The target is a DUF2018 domain-containing protein from Campylobacterales.

Target sequence: MSIFKDWFTEDEDDIFMGSPKSKFFDVVNEASKDIVEEEIDKIIEKLAVLEMMMSEDKGEEFNINNHIKEYILENEDKVKAMKKGLYVEFTGEIICRLDS

Starting minibinder sequence: PLPGETPREEERRELEKEELLASAKLFLGKTPEGRRFLRRKFGFGPEQQPEFEAMVARLRADLKEVIRRLKAL

All structures and binding outcomes here are computed predictions rather than measurements.

Problem: In round 1, is the T31→L variant predicted to be a poorer binder than its parent, the starting design?

Solution: Yes, it is predicted to be a far poorer binder, so the parent stays. Binder T31 sits in a loop and only grazes target V88. With leucine there, the binder cannot be placed reliably. So faint a contact does not explain the loss; the loop may need a small polar residue to hold its shape.

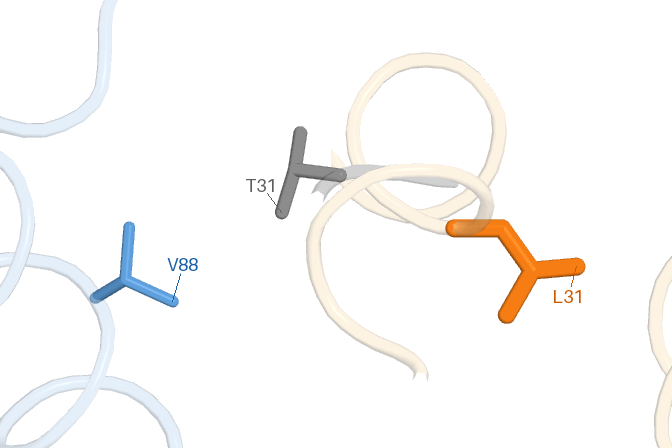
T31→L overlaid on the parent's pose near target V88, with the old side chain gray, the new one orange and target residues blue. The close-ups each come from a single predicted structure, whose polar contacts are dashed; the text follows the consensus of the predictions, so the two can differ.

Problem: True or false: in round 2, the F37→K variant would outperform the parent in predicted binding.

Solution: False, it is expected to underperform, and F37 stays. This ring on binder helix 2 lies against target E89, G92, E93 and C96. Lysine might seem suited to the two glutamates, yet the variant has no dependable pose. The surface exposed around the glycine probably favors a broad, flat side chain.

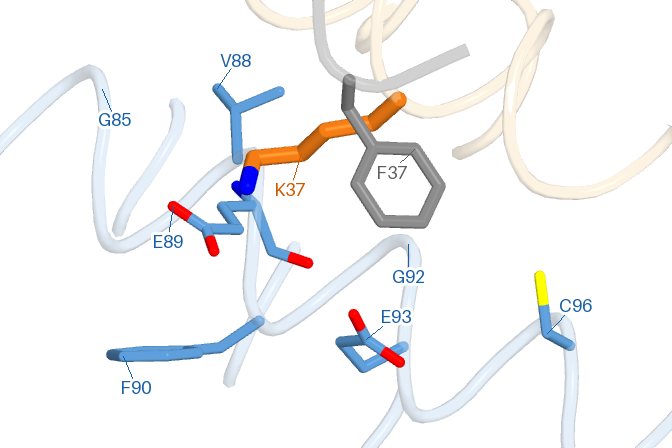
F37→K overlaid on the parent's pose, with target E89, G92, E93 and C96.

Problem: True or false: K25→R/L59→Y, in round 3, weakens predicted binding.

Solution: False, predicted binding strengthens, and this variant becomes the parent. On binder helix 1, R25 keeps the lysine's contact with target I95 and salt bridge to target D99. Position 59, on binder helix 3, has no lasting target contact before or after. Elsewhere, binder L21 gains target L98 and binder F27 gains target M17. Neither substitution is tested alone, so neither can take the credit.

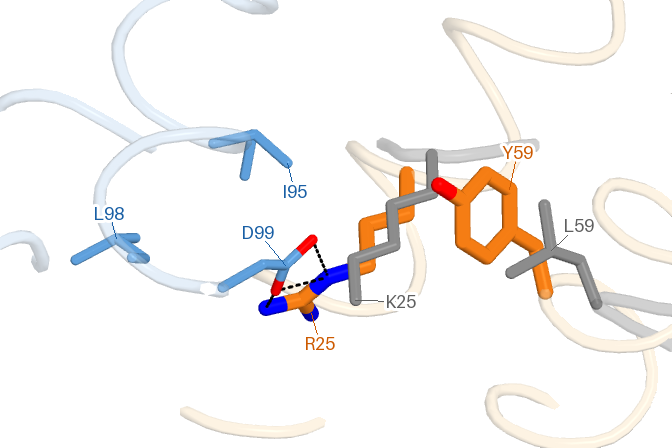
K25→R/L59→Y, with target I95, L98 and D99.

Problem: Does L20→K, in round 4, cost us anything in modelled binding?

Solution: No, modelled binding improves, and K20 is carried forward. On binder helix 1, leucine rests against target D26, V27 and E30, while lysine keeps just the two acids. The pose shifts, binder L21 picks up target V27 and E30, and binder R25 now also packs against target D99. A positive charge plausibly suits this acidic patch, although no new salt bridge appears.

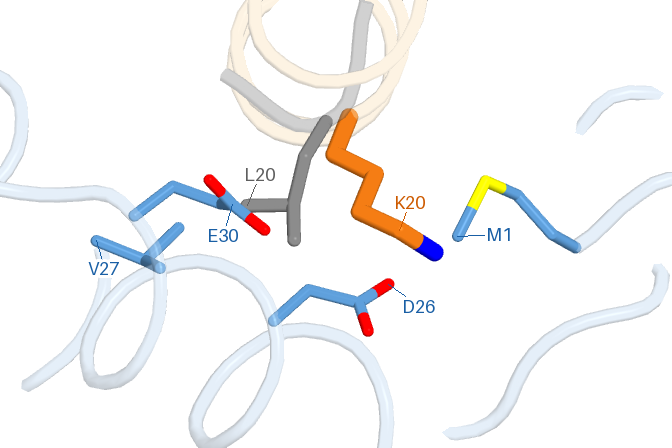
L20→K, with target D26, V27 and E30.

Problem: Sort round 5's K41→M into one of three predicted bins: stronger binder, weaker binder, or no change.

Solution: Weaker binder, by prediction, so K41 stays. From binder helix 2, the lysine forms a salt bridge with target E93 and touches target C96. Methionine preserves the cysteine contact but has no charge to pair with the glutamate, which likely accounts for the loss.

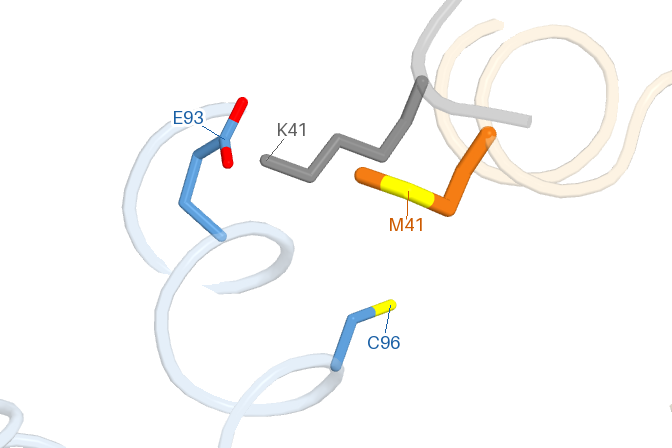
K41→M, with target E93 and C96.

Problem: Does predicted binding survive K30→E intact in round 6?

Solution: Yes, it is predicted to be essentially intact, and the parent is kept. At the end of binder helix 1, lysine contacts target I15, whereas glutamate contacts target M17. Tolerance of a full reversal suggests that charge matters little here.

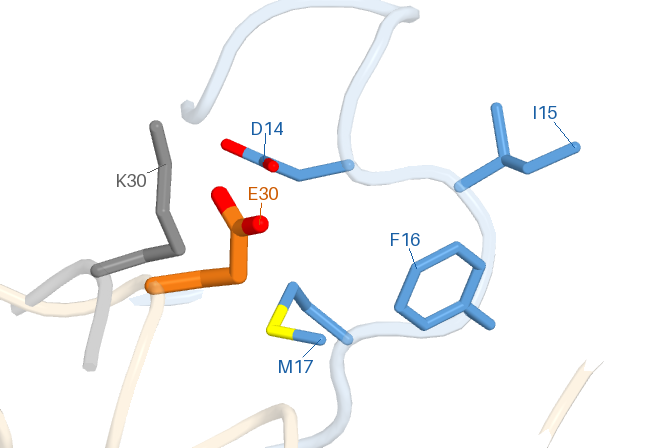
K30→E, with target D14, I15, F16 and M17.

Problem: In round 7, is the R60→K variant expected to be a poorer binder than the parent?

Solution: No, it is expected to be about equivalent, and R60 stays. Neither side chain keeps up a contact with the target from this spot on binder helix 3. Both are positive, so the target probably sees little difference.

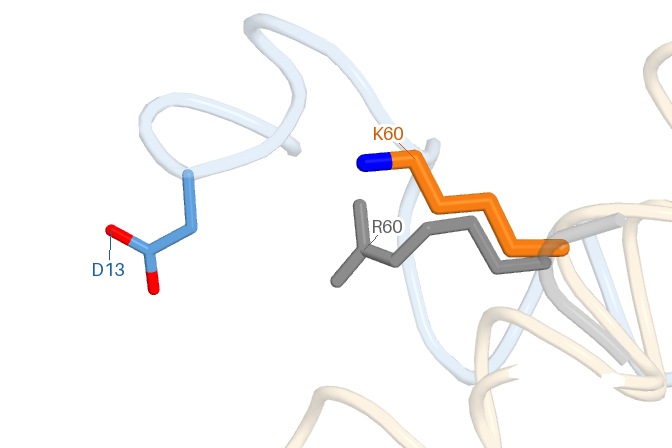
R60→K, with target D13.

Problem: True or false: round 8's F27→I variant would outperform the parent in modelled binding.

Solution: False, it is modelled to underperform and is set aside. On binder helix 1, F27 lies against target P20 and K23. Isoleucine keeps target K23 but trades P20 for M17, and binder R25 loses its packing against target D99. A smaller, branched side chain seems a poor replacement for a flat ring against proline.

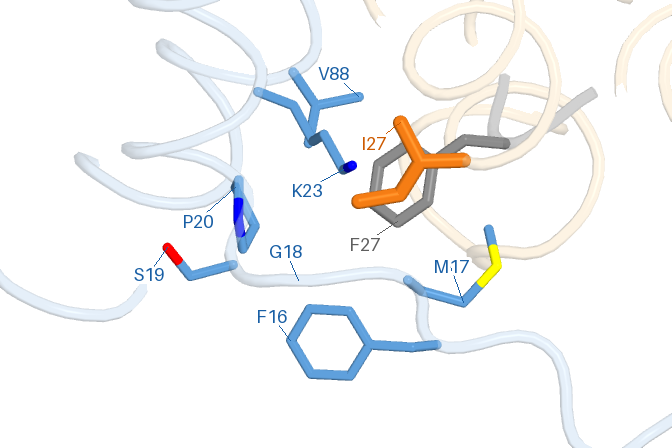
F27→I, with target M17, S19, P20 and K23.

Problem: True or false: K17→N, in round 9, makes the design a weaker binder in the prediction.

Solution: True, predicted binding weakens, so K17 stays. This lysine on binder helix 1 lies alongside target E30. Asparagine keeps that contact and adds a hydrogen bond to it, but the pose moves and binder R25 stops packing against target D99. Length and positive charge may be worth more here than the new bond.

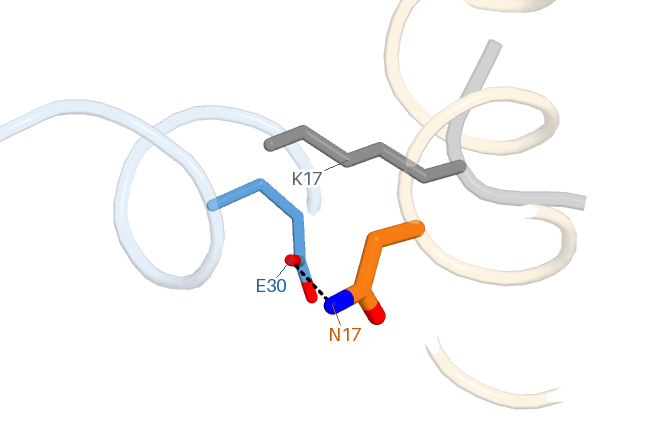
K17→N, with target E30.

Problem: Does F42→L cost any predicted binding in round 10?

Solution: No, it gains predicted binding, and the variant becomes the parent. Both residues touch target C96 from binder helix 2. With leucine, binder L28 gains target T91 while binder F37 gives up target C96. The smaller hydrophobic side chain may let its neighbors settle better, though the contacts offer no clear cause.

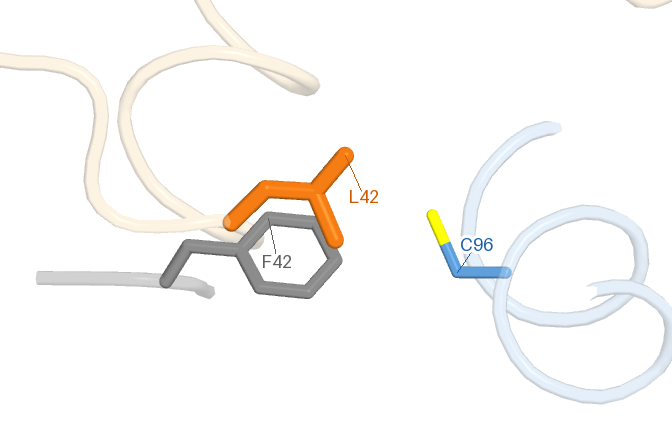
F42→L, with target C96.

Problem: Where does the prediction put round 11's A24→M: stronger binder, weaker binder, or no change?

Solution: A much weaker binder is predicted, and A24 stays. The alanine on binder helix 1 sits against target I95, and the methionine variant finds no convincing placement. There is probably room for little more than a methyl group where the helices meet.

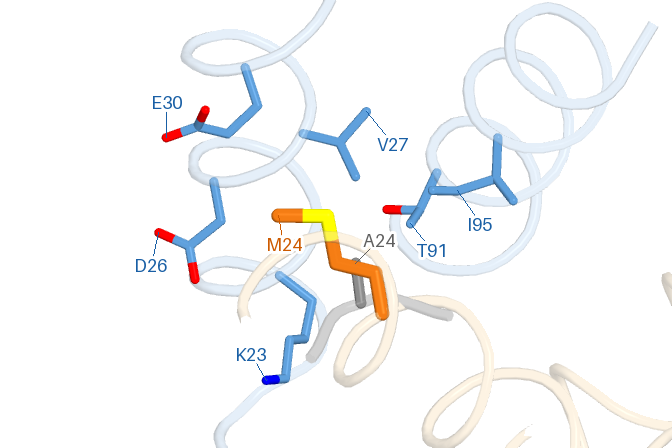
A24→M, with target K23, V27, T91 and I95.

Problem: Does modelled binding come through L21→M/A24→L intact in round 12?

Solution: No, modelled binding weakens sharply, and both substitutions are dropped. In the parent's helix 1, L21 covers target V27, E30 and L98, and A24 meets target I95. The variant's pose is too uncertain to read. Crowding at binder position 24 would fit the previous round, but the two substitutions' effects cannot be separated.

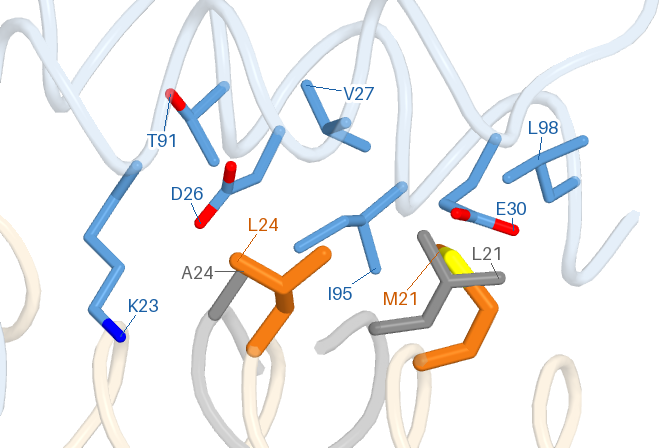
L21→M/A24→L, with target V27, E30, I95 and L98.

Problem: In round 13, is K30→N predicted to give a poorer binder than the parent?

Solution: No, the prediction is a roughly equivalent binder, and K30 stays. In this parent the lysine only brushes target F8, and asparagine makes no persistent contact. Together with the glutamate result, this suggests that binder position 30 contributes little.

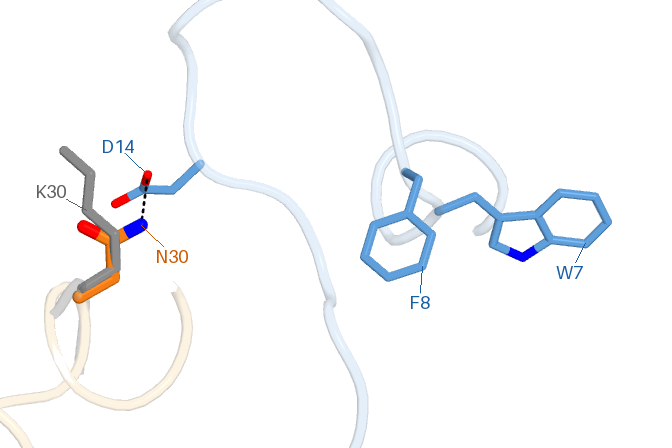
K30→N, with target W7, F8 and D14.

Problem: True or false: the R25→P variant of round 14 would beat the parent in predicted binding.

Solution: False, it is predicted to fall far short, so R25 stays. Binder R25 packs against target I95 and D99 and forms a salt bridge with the latter. The proline variant has no trustworthy pose. Proline lacks both the charge and the backbone NH used in helical hydrogen bonding, so it may distort binder helix 1 as well as remove an anchor.

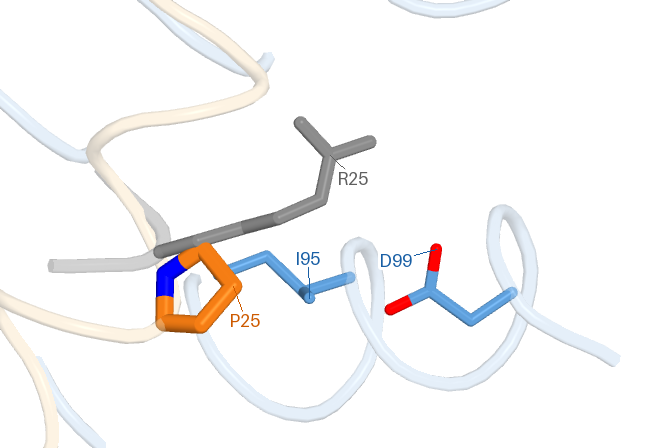
R25→P, with target I95 and D99.

Problem: True or false: K17→N/K71→Y, in round 15, weakens computed binding.

Solution: True, computed binding becomes far weaker, and the parent stands. Binder N17 again adds a hydrogen bond to its contact with target E30, while position 71 on binder helix 3 has no regular target contact either way. Binder K20 gains a salt bridge to target E30 and binder R60 a hydrogen bond to the backbone of target F8, but binder L42 loses target C96. These changes hardly explain so large a drop. K17→N is unfavorable alone in round 9, but on a different parent, so the share due to K71→Y is unclear.

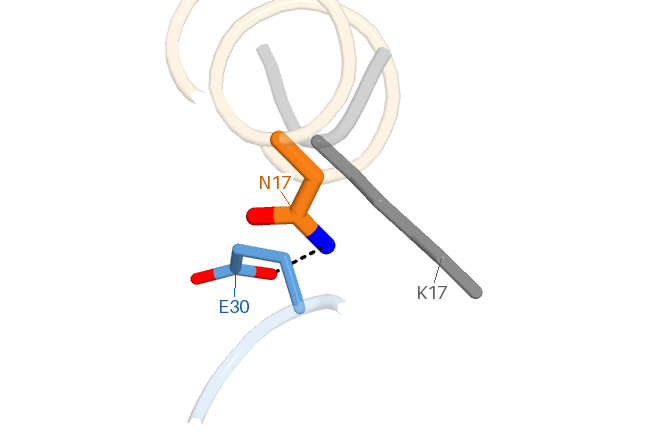
K17→N, with target E30.

Problem: In round 16, does L26→M cost us anything in expected binding?

Solution: Yes, a loss of binding is expected, and L26 is retained. On binder helix 1, leucine nestles against target I15. Methionine instead skims target D6, W7 and T9 in a shifted pose. Those glancing touches probably fail to replace a snug hydrophobic pairing.

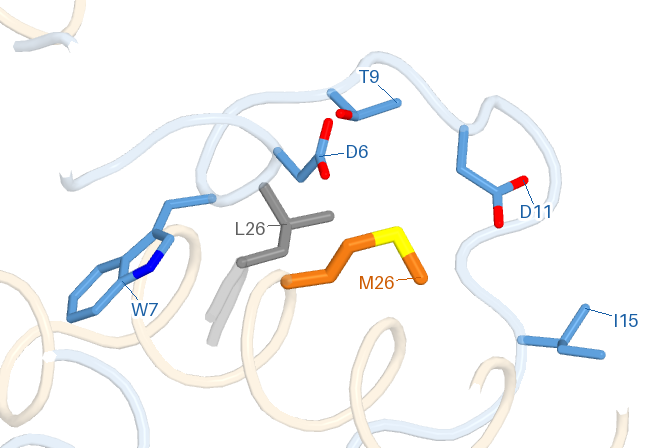
L26→M, with target D6, W7, T9 and I15.

Problem: Sort round 17's F37→R by its prediction: stronger binder, weaker binder, or no change.

Solution: It is predicted to be a far weaker binder, and F37 stays. The binder's ring covers target E89, G92 and E93. Arginine packs against the first two and forms salt bridges with both glutamates. Meanwhile, binder K20 gains a salt bridge to target E30 and binder F27 loses target S19. As with lysine, charge apparently cannot replace the aromatic face, perhaps because burying charged groups means stripping away their water.

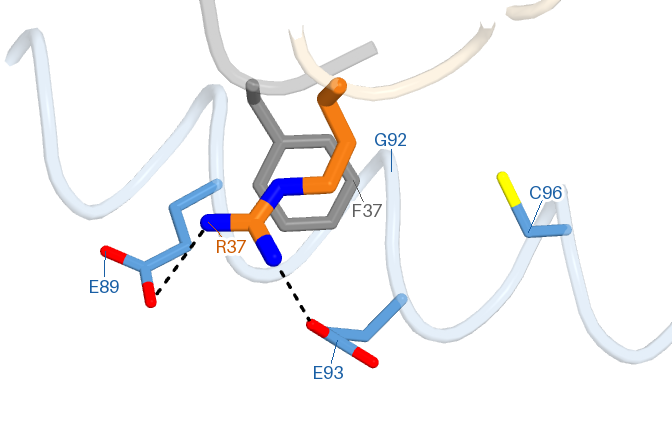
F37→R, with target E89, G92, E93 and C96.

The best design overall carries L20→K/K25→R/F42→L/L59→Y and is predicted to bind far better than the start, with a confidently modelled interface.

Final sequence: PLPGETPREEERRELEKEEKLASARLFLGKTPEGRRFLRRKLGFGPEQQPEFEAMVARYRADLKEVIRRLKAL

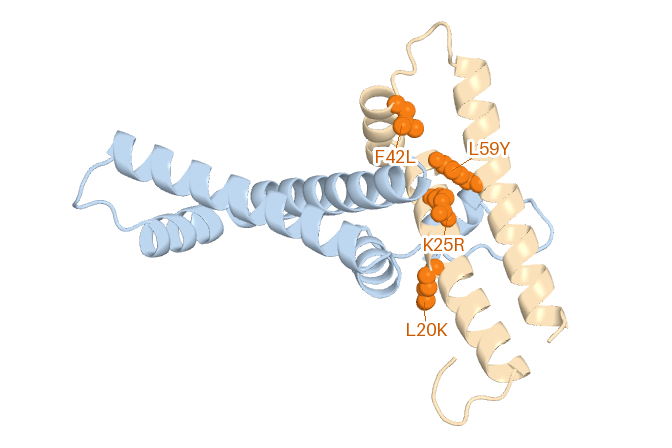
The final complex, with the target pale blue, the binder pale orange and the side chains that differ from the start as orange spheres.

The predictions favor a close-fitting hydrophobic center built from binder helices 1 and 2. It calls for a small residue at binder position 24 against target I95, and aromatic rings at binder 27, over target P20 and K23, and binder 37, over target G92. Leucines complete the surface in the best design: binder L21 meets target V27 and L98, binder L26 meets target I15, and binder L28 meets target T91, G92 and I95. At binder 42, leucine is preferred to phenylalanine against target C96.

Around that center, the predictions favor long, positive side chains facing the target's acids: binder K17 and K20 at the patch formed by target D26 and E30, binder R25 at target D99, and binder K41 at target E93. Binder positions 30 and 60 tolerate the substitutions tried. The changes to avoid in the binder are bulk at 24, proline at 25, leucine at loop position 31, methionine at 26, loss of the ring at 27 or 37, and loss of the lysine at 17 or 41. An added hydrogen bond or salt bridge is no guarantee of better predicted binding.